Designing a minibinder against a polymer-forming cytoskeletal protein

The target is a polymer-forming cytoskeletal protein from an Acidobacteriota bacterium. The site lies at its N-terminal end, where a strand of alternating hydrophobic and positively charged side chains sits beside a nonpolar patch.

The target sequence: MKLRLRTADQVLGFLDKGTNVTGELEFTGTLRIDGNFHGSISTGDMLIIGEHALVHADIKVGEIEIHGQIFGRVEAKRRLEISASGRVRGDICTPVLLVNAGAVLDGRIEMAGDASQDITVATPPIAEQQNSRREEN

The starting binder, 69 residues long: SNNGVKREIVTFDAADLRDDARIDEMTDRFVDAAGPPEPEEMKRVLKTYVRRARDHGAKEVEIELEVKN

Here is the predicted structure of the unmutated complex.
Amino acid sequence: MKLRLRTADQVLGFLDKGTNVTGELEFTGTLRIDGNFHGSISTGDMLIIGEHALVHADIKVGEIEIHGQIFGRVEAKRRLEISASGRVRGDICTPVLLVNAGAVLDGRIEMAGDASQDITVATPPIAEQQNSRREEN
Amino acid sequence: SNNGVKREIVTFDAADLRDDARIDEMTDRFVDAAGPPEPEEMKRVLKTYVRRARDHGAKEVEIELEVKN
């Protein structure tokens, strides 16, 4: 099931607390999810995950603001923000990441662009531990 | 084999949005035509969404629902 939502100029709550939807969600404009969602979510615009939301999905968005819980991969082309109440488990890919005090992020972080490549080149010094002691932190 | 996809689109204009009975009727027809797995829950979710959009001043609401067999 694929659902596409389109309204002009509004931030609208979708899926009230306690509701459950499984499928592919696509939308334009800004949408806030307040209930439970499973599947995939895509937009060129903005997604807001409300404080009570529980989302198990692959997410591809322009911008995202996270106040609730996400399990899955999150790609934000412009900006990803995790509020103090936000909880993310999975991989994140974004050029701009803002993590507020109290937020939880448990997974891999990919920063888009050349800075990510520099980080890869700057892997822990091989000479430090002789032959590749890997450090995730 | 079963490659059929039902795709329905509904657009609520300003006149539709100010009429609760119209919203309900249009949403019921749209969901029934698309045939999602849980049509009664989808009707309730979409009616709430459309009314919320009206209450926040939306002049137009468009919803597309695609259901794979």

The binder's second strand pairs with the target strand, with E62, E64 and E66 making backbone hydrogen bonds to target R6, R4 and K2. Its second helix covers the patch around target L12, F14 and L15. All structures here are computed, so read every effect on binding as a prediction rather than a measurement. Each step alters the current lead, meaning the best design so far.

Step 1 substitutes Y to F at position 49 and A to G at position 53, both in the second helix. Y49 rests against target L5, T7, L12, F14 and L31, and A53 against L12. Following these substitutions, predicted binding is about the same, and the starting design stays the lead. F49 keeps the hydrophobic partners but loses target T7, while G53 hardly reaches L12. The tyrosine hydroxyl appears dispensable.

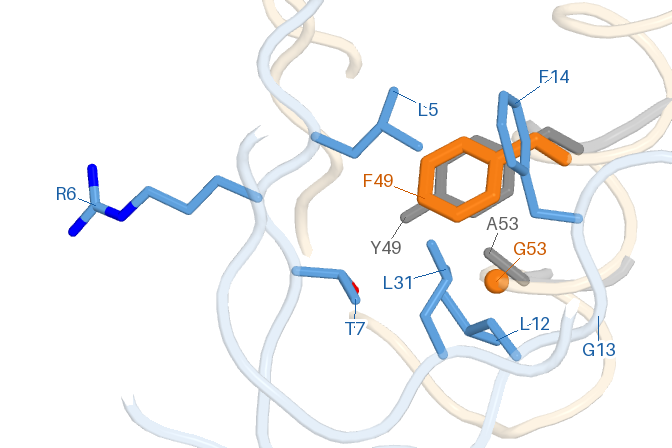
Y to F at position 49 and A to G at 53, with old side chains gray, new ones orange, and target residues including L5, L12 and F14 blue. Throughout, dashed lines are the polar contacts of just the one model drawn; the text counts only contacts that most of the models share.

Step 2 tries V to E at position 45 and L to V at position 65. On the helix, V45 touches target F14 and L15, and on the strand, L65 touches target M1 and L3. The pair is expected to weaken binding greatly. No reliable bound arrangement emerges. A charge facing nonpolar residues and a shorter strand side chain could both contribute.

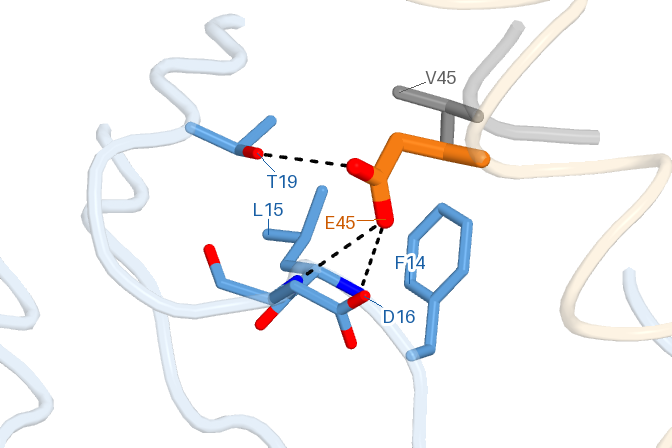
V to E at position 45, with target F14, L15, D16 and T19.

Step 3 changes R to W at position 7, E to Y at position 60 and E to H at position 64. R7, on the first strand, lies near the like charge of target R4. E60 grazes target R6 and T7, and E64 forms a salt bridge with R4. Our model suggests that the set hinders recognition of the target. W7 lies against target K2 and R4, and Y60 engages target T7, which binder Y49 lets go. H64 keeps the backbone bond but not the salt bridge, a loss that may outweigh the new contacts.

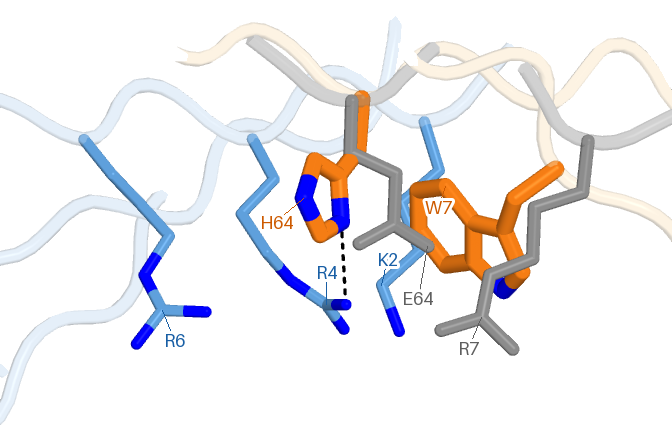
E to H at position 64 and R to W at 7, with target K2, R4 and R6.

Step 4 makes E to W at position 64 and E to K at position 66, replacing the glutamates opposite target R4 and K2. In this variant, the modeled interaction is much weaker, and the binder cannot be placed with confidence. Removing acids and adding a lysine probably suits such a positive strand poorly.

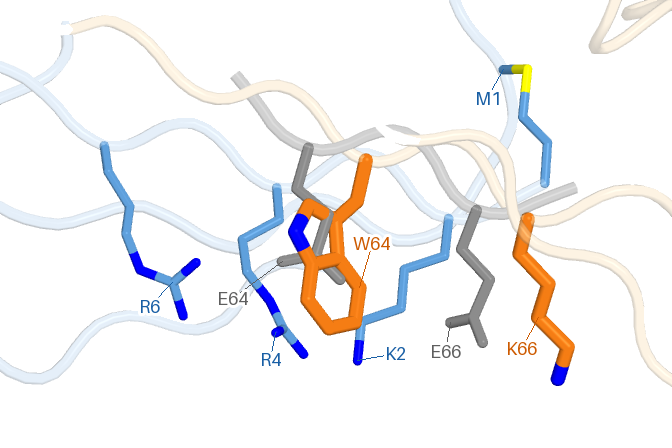
E to W at position 64 and E to K at 66, with target K2, R4 and R6.

Step 5 combines T to V at position 27, Y to F at position 49 and H to A at position 56. T27, in the first helix, has no lasting target contact. Y49 sits on the nonpolar patch, and H56 touches target L12 while its backbone bonds to Q10. Compared with the current lead, the predicted outcome is a gain, and all three are carried forward. F49 again drops only target T7, A56 rests on Q10, and V27 stays off the interface. The contacts do not reveal which substitution helps.

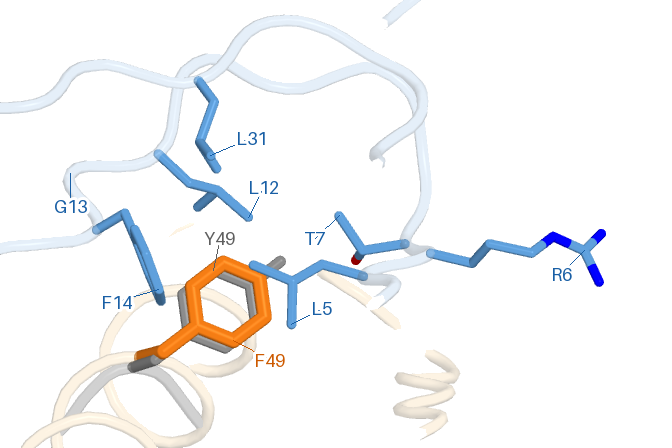
Y to F at position 49, with target L5, L12, F14 and L31.

Step 6 brings T to N at position 48, E to Q at position 64 and L to R at position 65. T48 skims target D16, E64 pairs with target R4, and L65 covers target M1 and L3. Following these changes, predicted binding is sharply reduced, with no dependable complex. Likely causes are a charge in hydrophobic surroundings and an amide that cannot form a salt bridge.

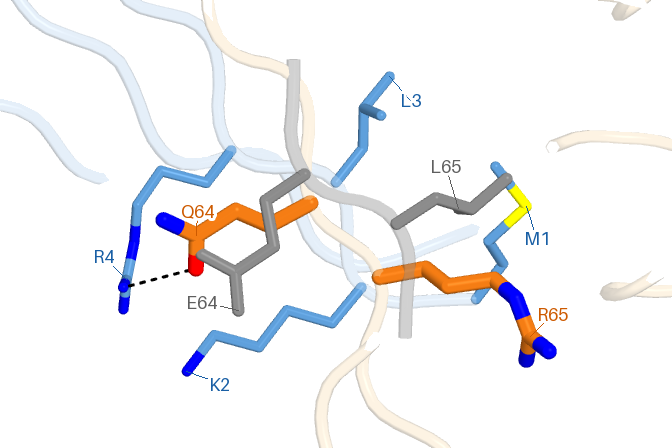
E to Q at position 64 and L to R at 65, with target M1, L3 and R4.

Step 7 substitutes E to W at position 41, V to S at position 61 and E to D at position 64. E41, in the second helix, hydrogen bonds to the backbone of target N20, V61 brushes target R6 and T7, and E64 holds R4. The combination is expected to weaken binding severely, and its placement is uncertain. Aspartate keeps the charge with less reach, so length may matter, though either other substitution could be responsible.

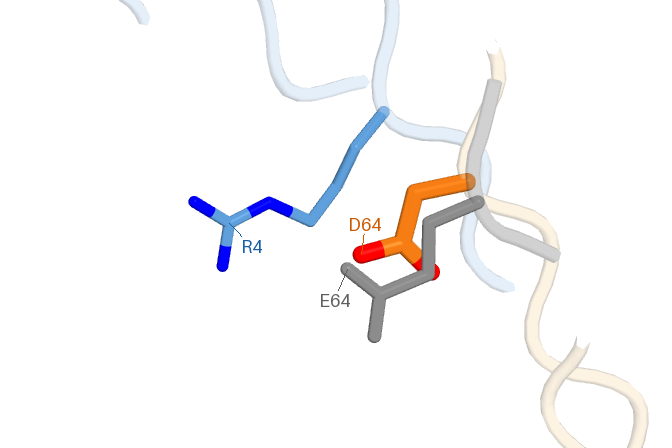
E to D at position 64, with target R4.

Step 8 tries A to G at position 56, E to R at position 60 and E to I at position 64. A56 touches target Q10, E60 lies at the fringe of target R6 and T7, and E64 bridges to R4. Our model suggests that this strongly hinders recognition. G56 makes a backbone bond to Q10, R60 remains peripheral, and binder E66 gains contact with target K2. I64 stays against R4 without the salt bridge. That loss, perhaps with glycine loosening the helix, could explain the drop.

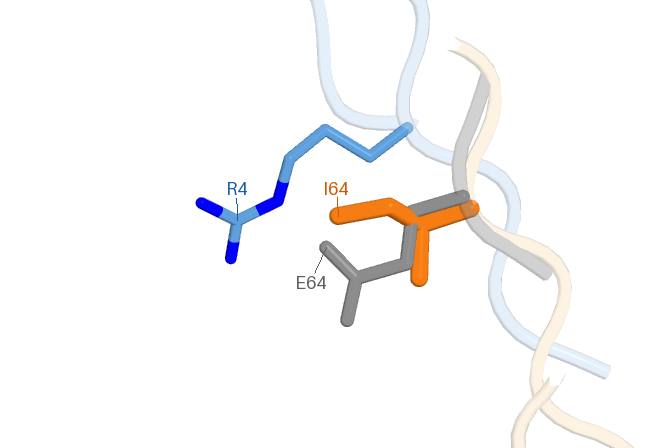
E to I at position 64, with target R4.

Step 9 changes L to I at position 46 and E to Y at position 66. L46 reaches from the helix to target L3, and E66 pairs with the backbone of target K2. In this variant, the predicted interaction is greatly weakened. I46 scarcely meets L3, while Y66 keeps the backbone bond and leans on K2. Looser hydrophobic packing and the loss of an acid near lysine are both plausible costs.

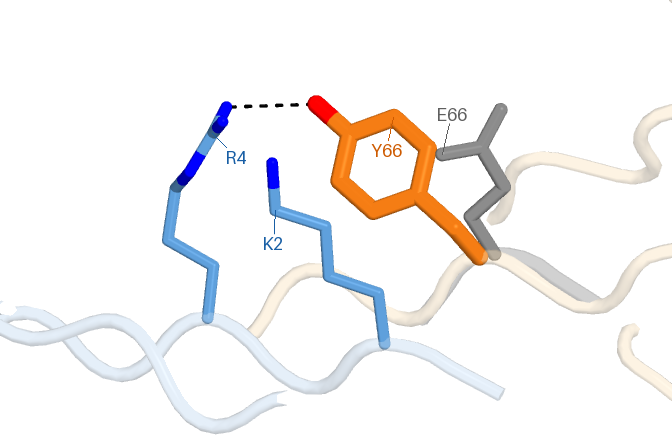
E to Y at position 66, with target K2 and R4.

Step 10 makes T to V at position 11 and L to M at position 65. T11, on the first strand, has no consistent target contact, while L65 sits against target M1 and L3. Against the current lead, the computed outcome is a gain, and both substitutions are kept. M65 has the same partners, V11 remains out of contact, and binder E66 picks up a salt bridge with target K2. Flexible methionine may fit better, or valine may steady the binder's sheet.

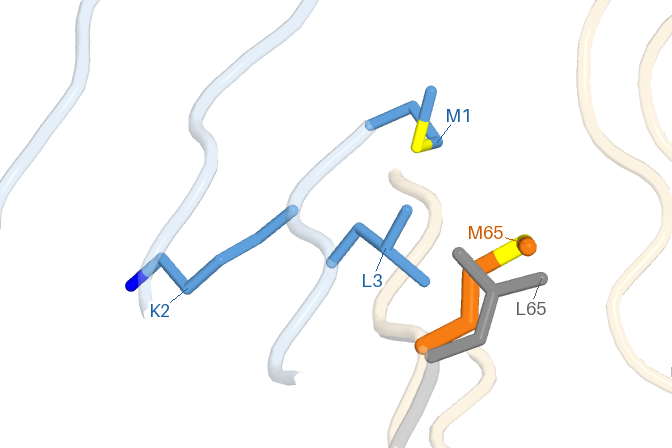
L to M at position 65, with target M1, K2 and L3.

Step 11 pairs F to M at position 49 with M to E at position 65. F49 contacts target L5, L12, F14 and L31, and M65 contacts target M1 and L3. Following these substitutions, predicted binding falls steeply, and no clear binding mode remains. Losing the ring and putting an acid among hydrophobic side chains probably undermine the nonpolar center of the interface.

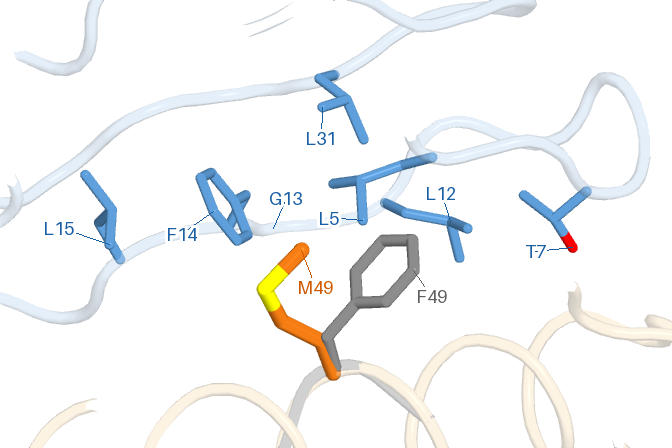
F to M at position 49, laid onto the earlier design's pose, with target L5, L12, F14 and L31.

Step 12 introduces M to V at position 42, V to E at position 61 and I to D at position 63. M42, on the helix, touches target M1 and V21, V61 grazes target R6 and T7, and I63 rests on target L5. These are expected to weaken binding greatly. The model finds no convincing placement. Aspartate facing a leucine is a likely problem, though its effect is not isolated.

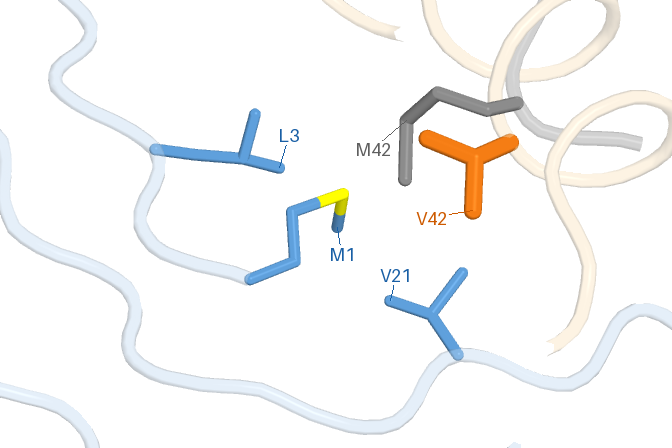
M to V at position 42, with target M1, L3 and V21.

Step 13 changes A to L at position 14, M to R at position 26 and E to R at position 60. A14, in a loop, and M26, in the first helix, make no steady contact, and E60 only skims target R6 and T7. Our model suggests that the set enhances recognition, so it becomes the current lead. The new residues engage the target no more than the old ones, leaving the gain unexplained by contacts.

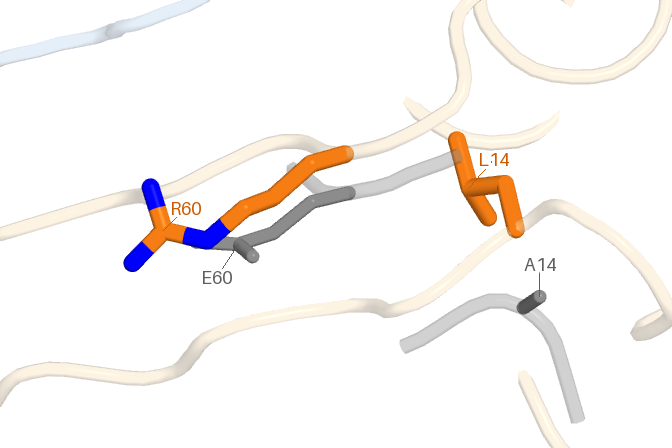
E to R at position 60 and A to L at 14, with no target residue close enough to draw.

Step 14 tries A to S at position 56, E to W at position 64 and V to Y at position 67. The old residues meet target Q10, R4 and M1, respectively. In this variant, the modeled interaction is weakened. S56 only brushes target Q10 and L12, Y67 stays on M1, and binder E66 adds packing against target K2. W64 spreads over K2 and R4 and keeps the backbone bond, but that extra surface may not repay the lost salt bridge.

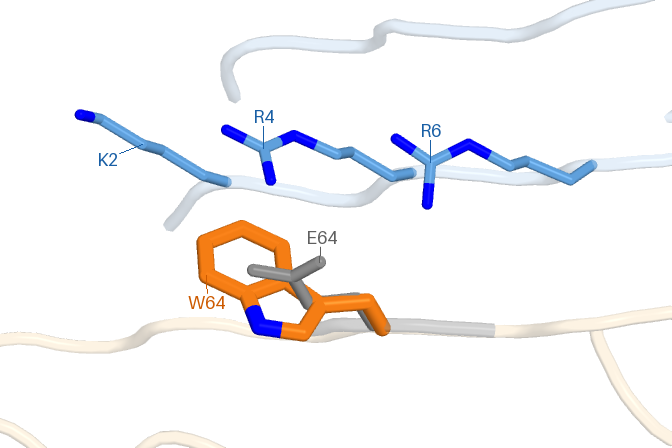
E to W at position 64, with target K2, R4 and R6.

Step 15 substitutes F to R at position 49 and E to N at position 64. F49 occupies the nonpolar patch, and E64 pairs with target R4. Relative to the current lead, the predicted outcome is a large loss, with no trustworthy bound structure. Arginine is probably costly to bury, and asparagine offers R4 no opposite charge.

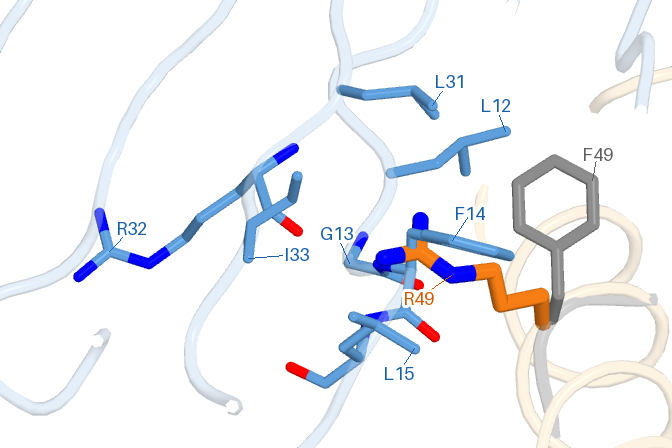
F to R at position 49, laid onto the earlier design's pose, with target L12, F14, L15 and L31.

Step 16 makes A to W at position 53, A to Y at position 56 and M to E at position 65. The alanines touch target L12 and Q10, and M65 touches target M1 and L3. Following these changes, predicted binding is greatly reduced, and the binder's position is unresolved. The large rings may crowd the helix face, while glutamate again confronts nonpolar partners.

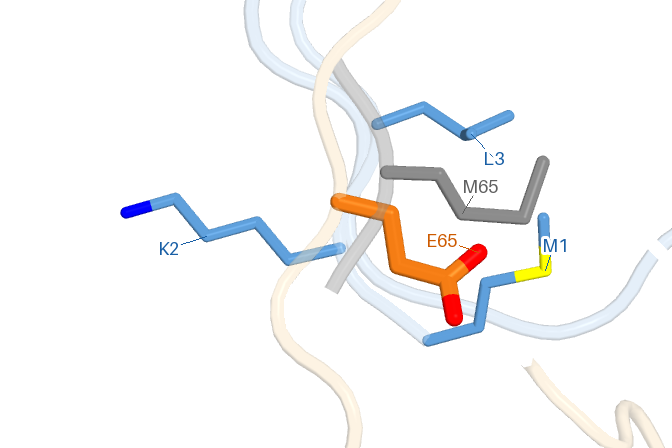
M to E at position 65, with target M1, K2 and L3.

Step 17 combines E to I at position 64 with M to L at position 65. E64 bridges to target R4, and M65 lies on target M1 and L3. The pair is expected to weaken binding. Both new residues keep those neighbors, but the salt bridge disappears and binder V67 loses target M1. Either loss could account for the decline.

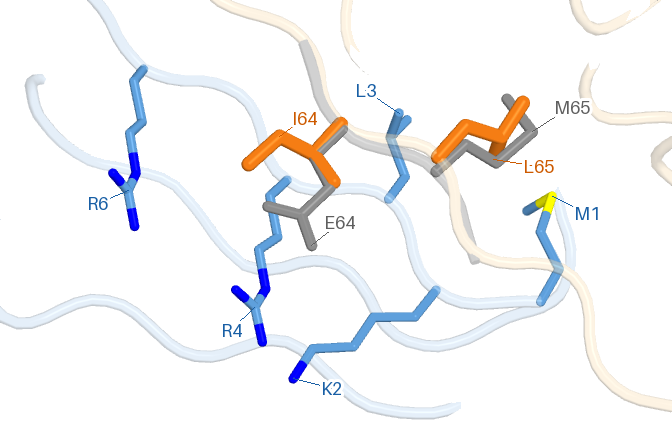
E to I at position 64 and M to L at 65, with target M1, L3 and R4.

Step 18 changes R to H at position 52, I to L at position 63 and M to L at position 65. From the helix, R52 bonds to the backbone of target G13 and forms a salt bridge with D16. I63 touches target L5, and M65 target M1 and L3. Our model suggests that this hinders recognition. H52 and L63 barely reach those partners, and although L65 keeps its own, binder V67 again loses M1. Histidine probably lacks the length and charge to replace arginine.

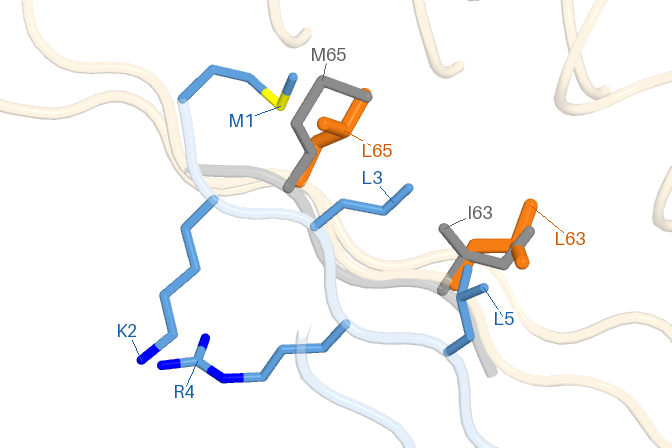
M to L at position 65 and I to L at 63, with target M1, L3 and L5.

The best design is the lead from step 13, which also carries the substitutions of steps 5 and 10. It is predicted to bind far better than the start, with a confidently modeled interface.

Its sequence: SNNGVKREIVVFDLADLRDDARIDERVDRFVDAAGPPEPEEMKRVLKTFVRRARDAGAKRVEIEMEVKN

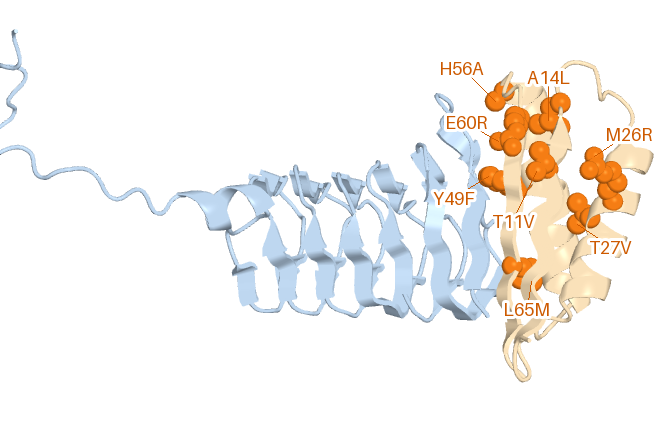
The final complex, with the target pale blue, the binder pale orange, and side chains that differ from the start as orange spheres.

The predictions favor a binder strand that matches the target's alternating pattern. Glutamates at 62, 64 and 66 face target R6, R4 and K2, while isoleucine at 63, methionine at 65 and valine at 67 cover target L5, L3 and M1. Every variant replacing E64 is predicted to bind worse, although none changes it alone.

On the helix, they favor hydrophobic side chains at 42, 45 and 46, an aromatic ring at 49, arginine at 52 to reach target G13 and D16, and small residues at 53 and 56. They disfavor designs with charges at 45, 49, 63 or 65, or fewer acids opposite the target's basic side chains. Each predicted gain also includes a substitution away from the interface, so the scaffold behind these contacts may matter too.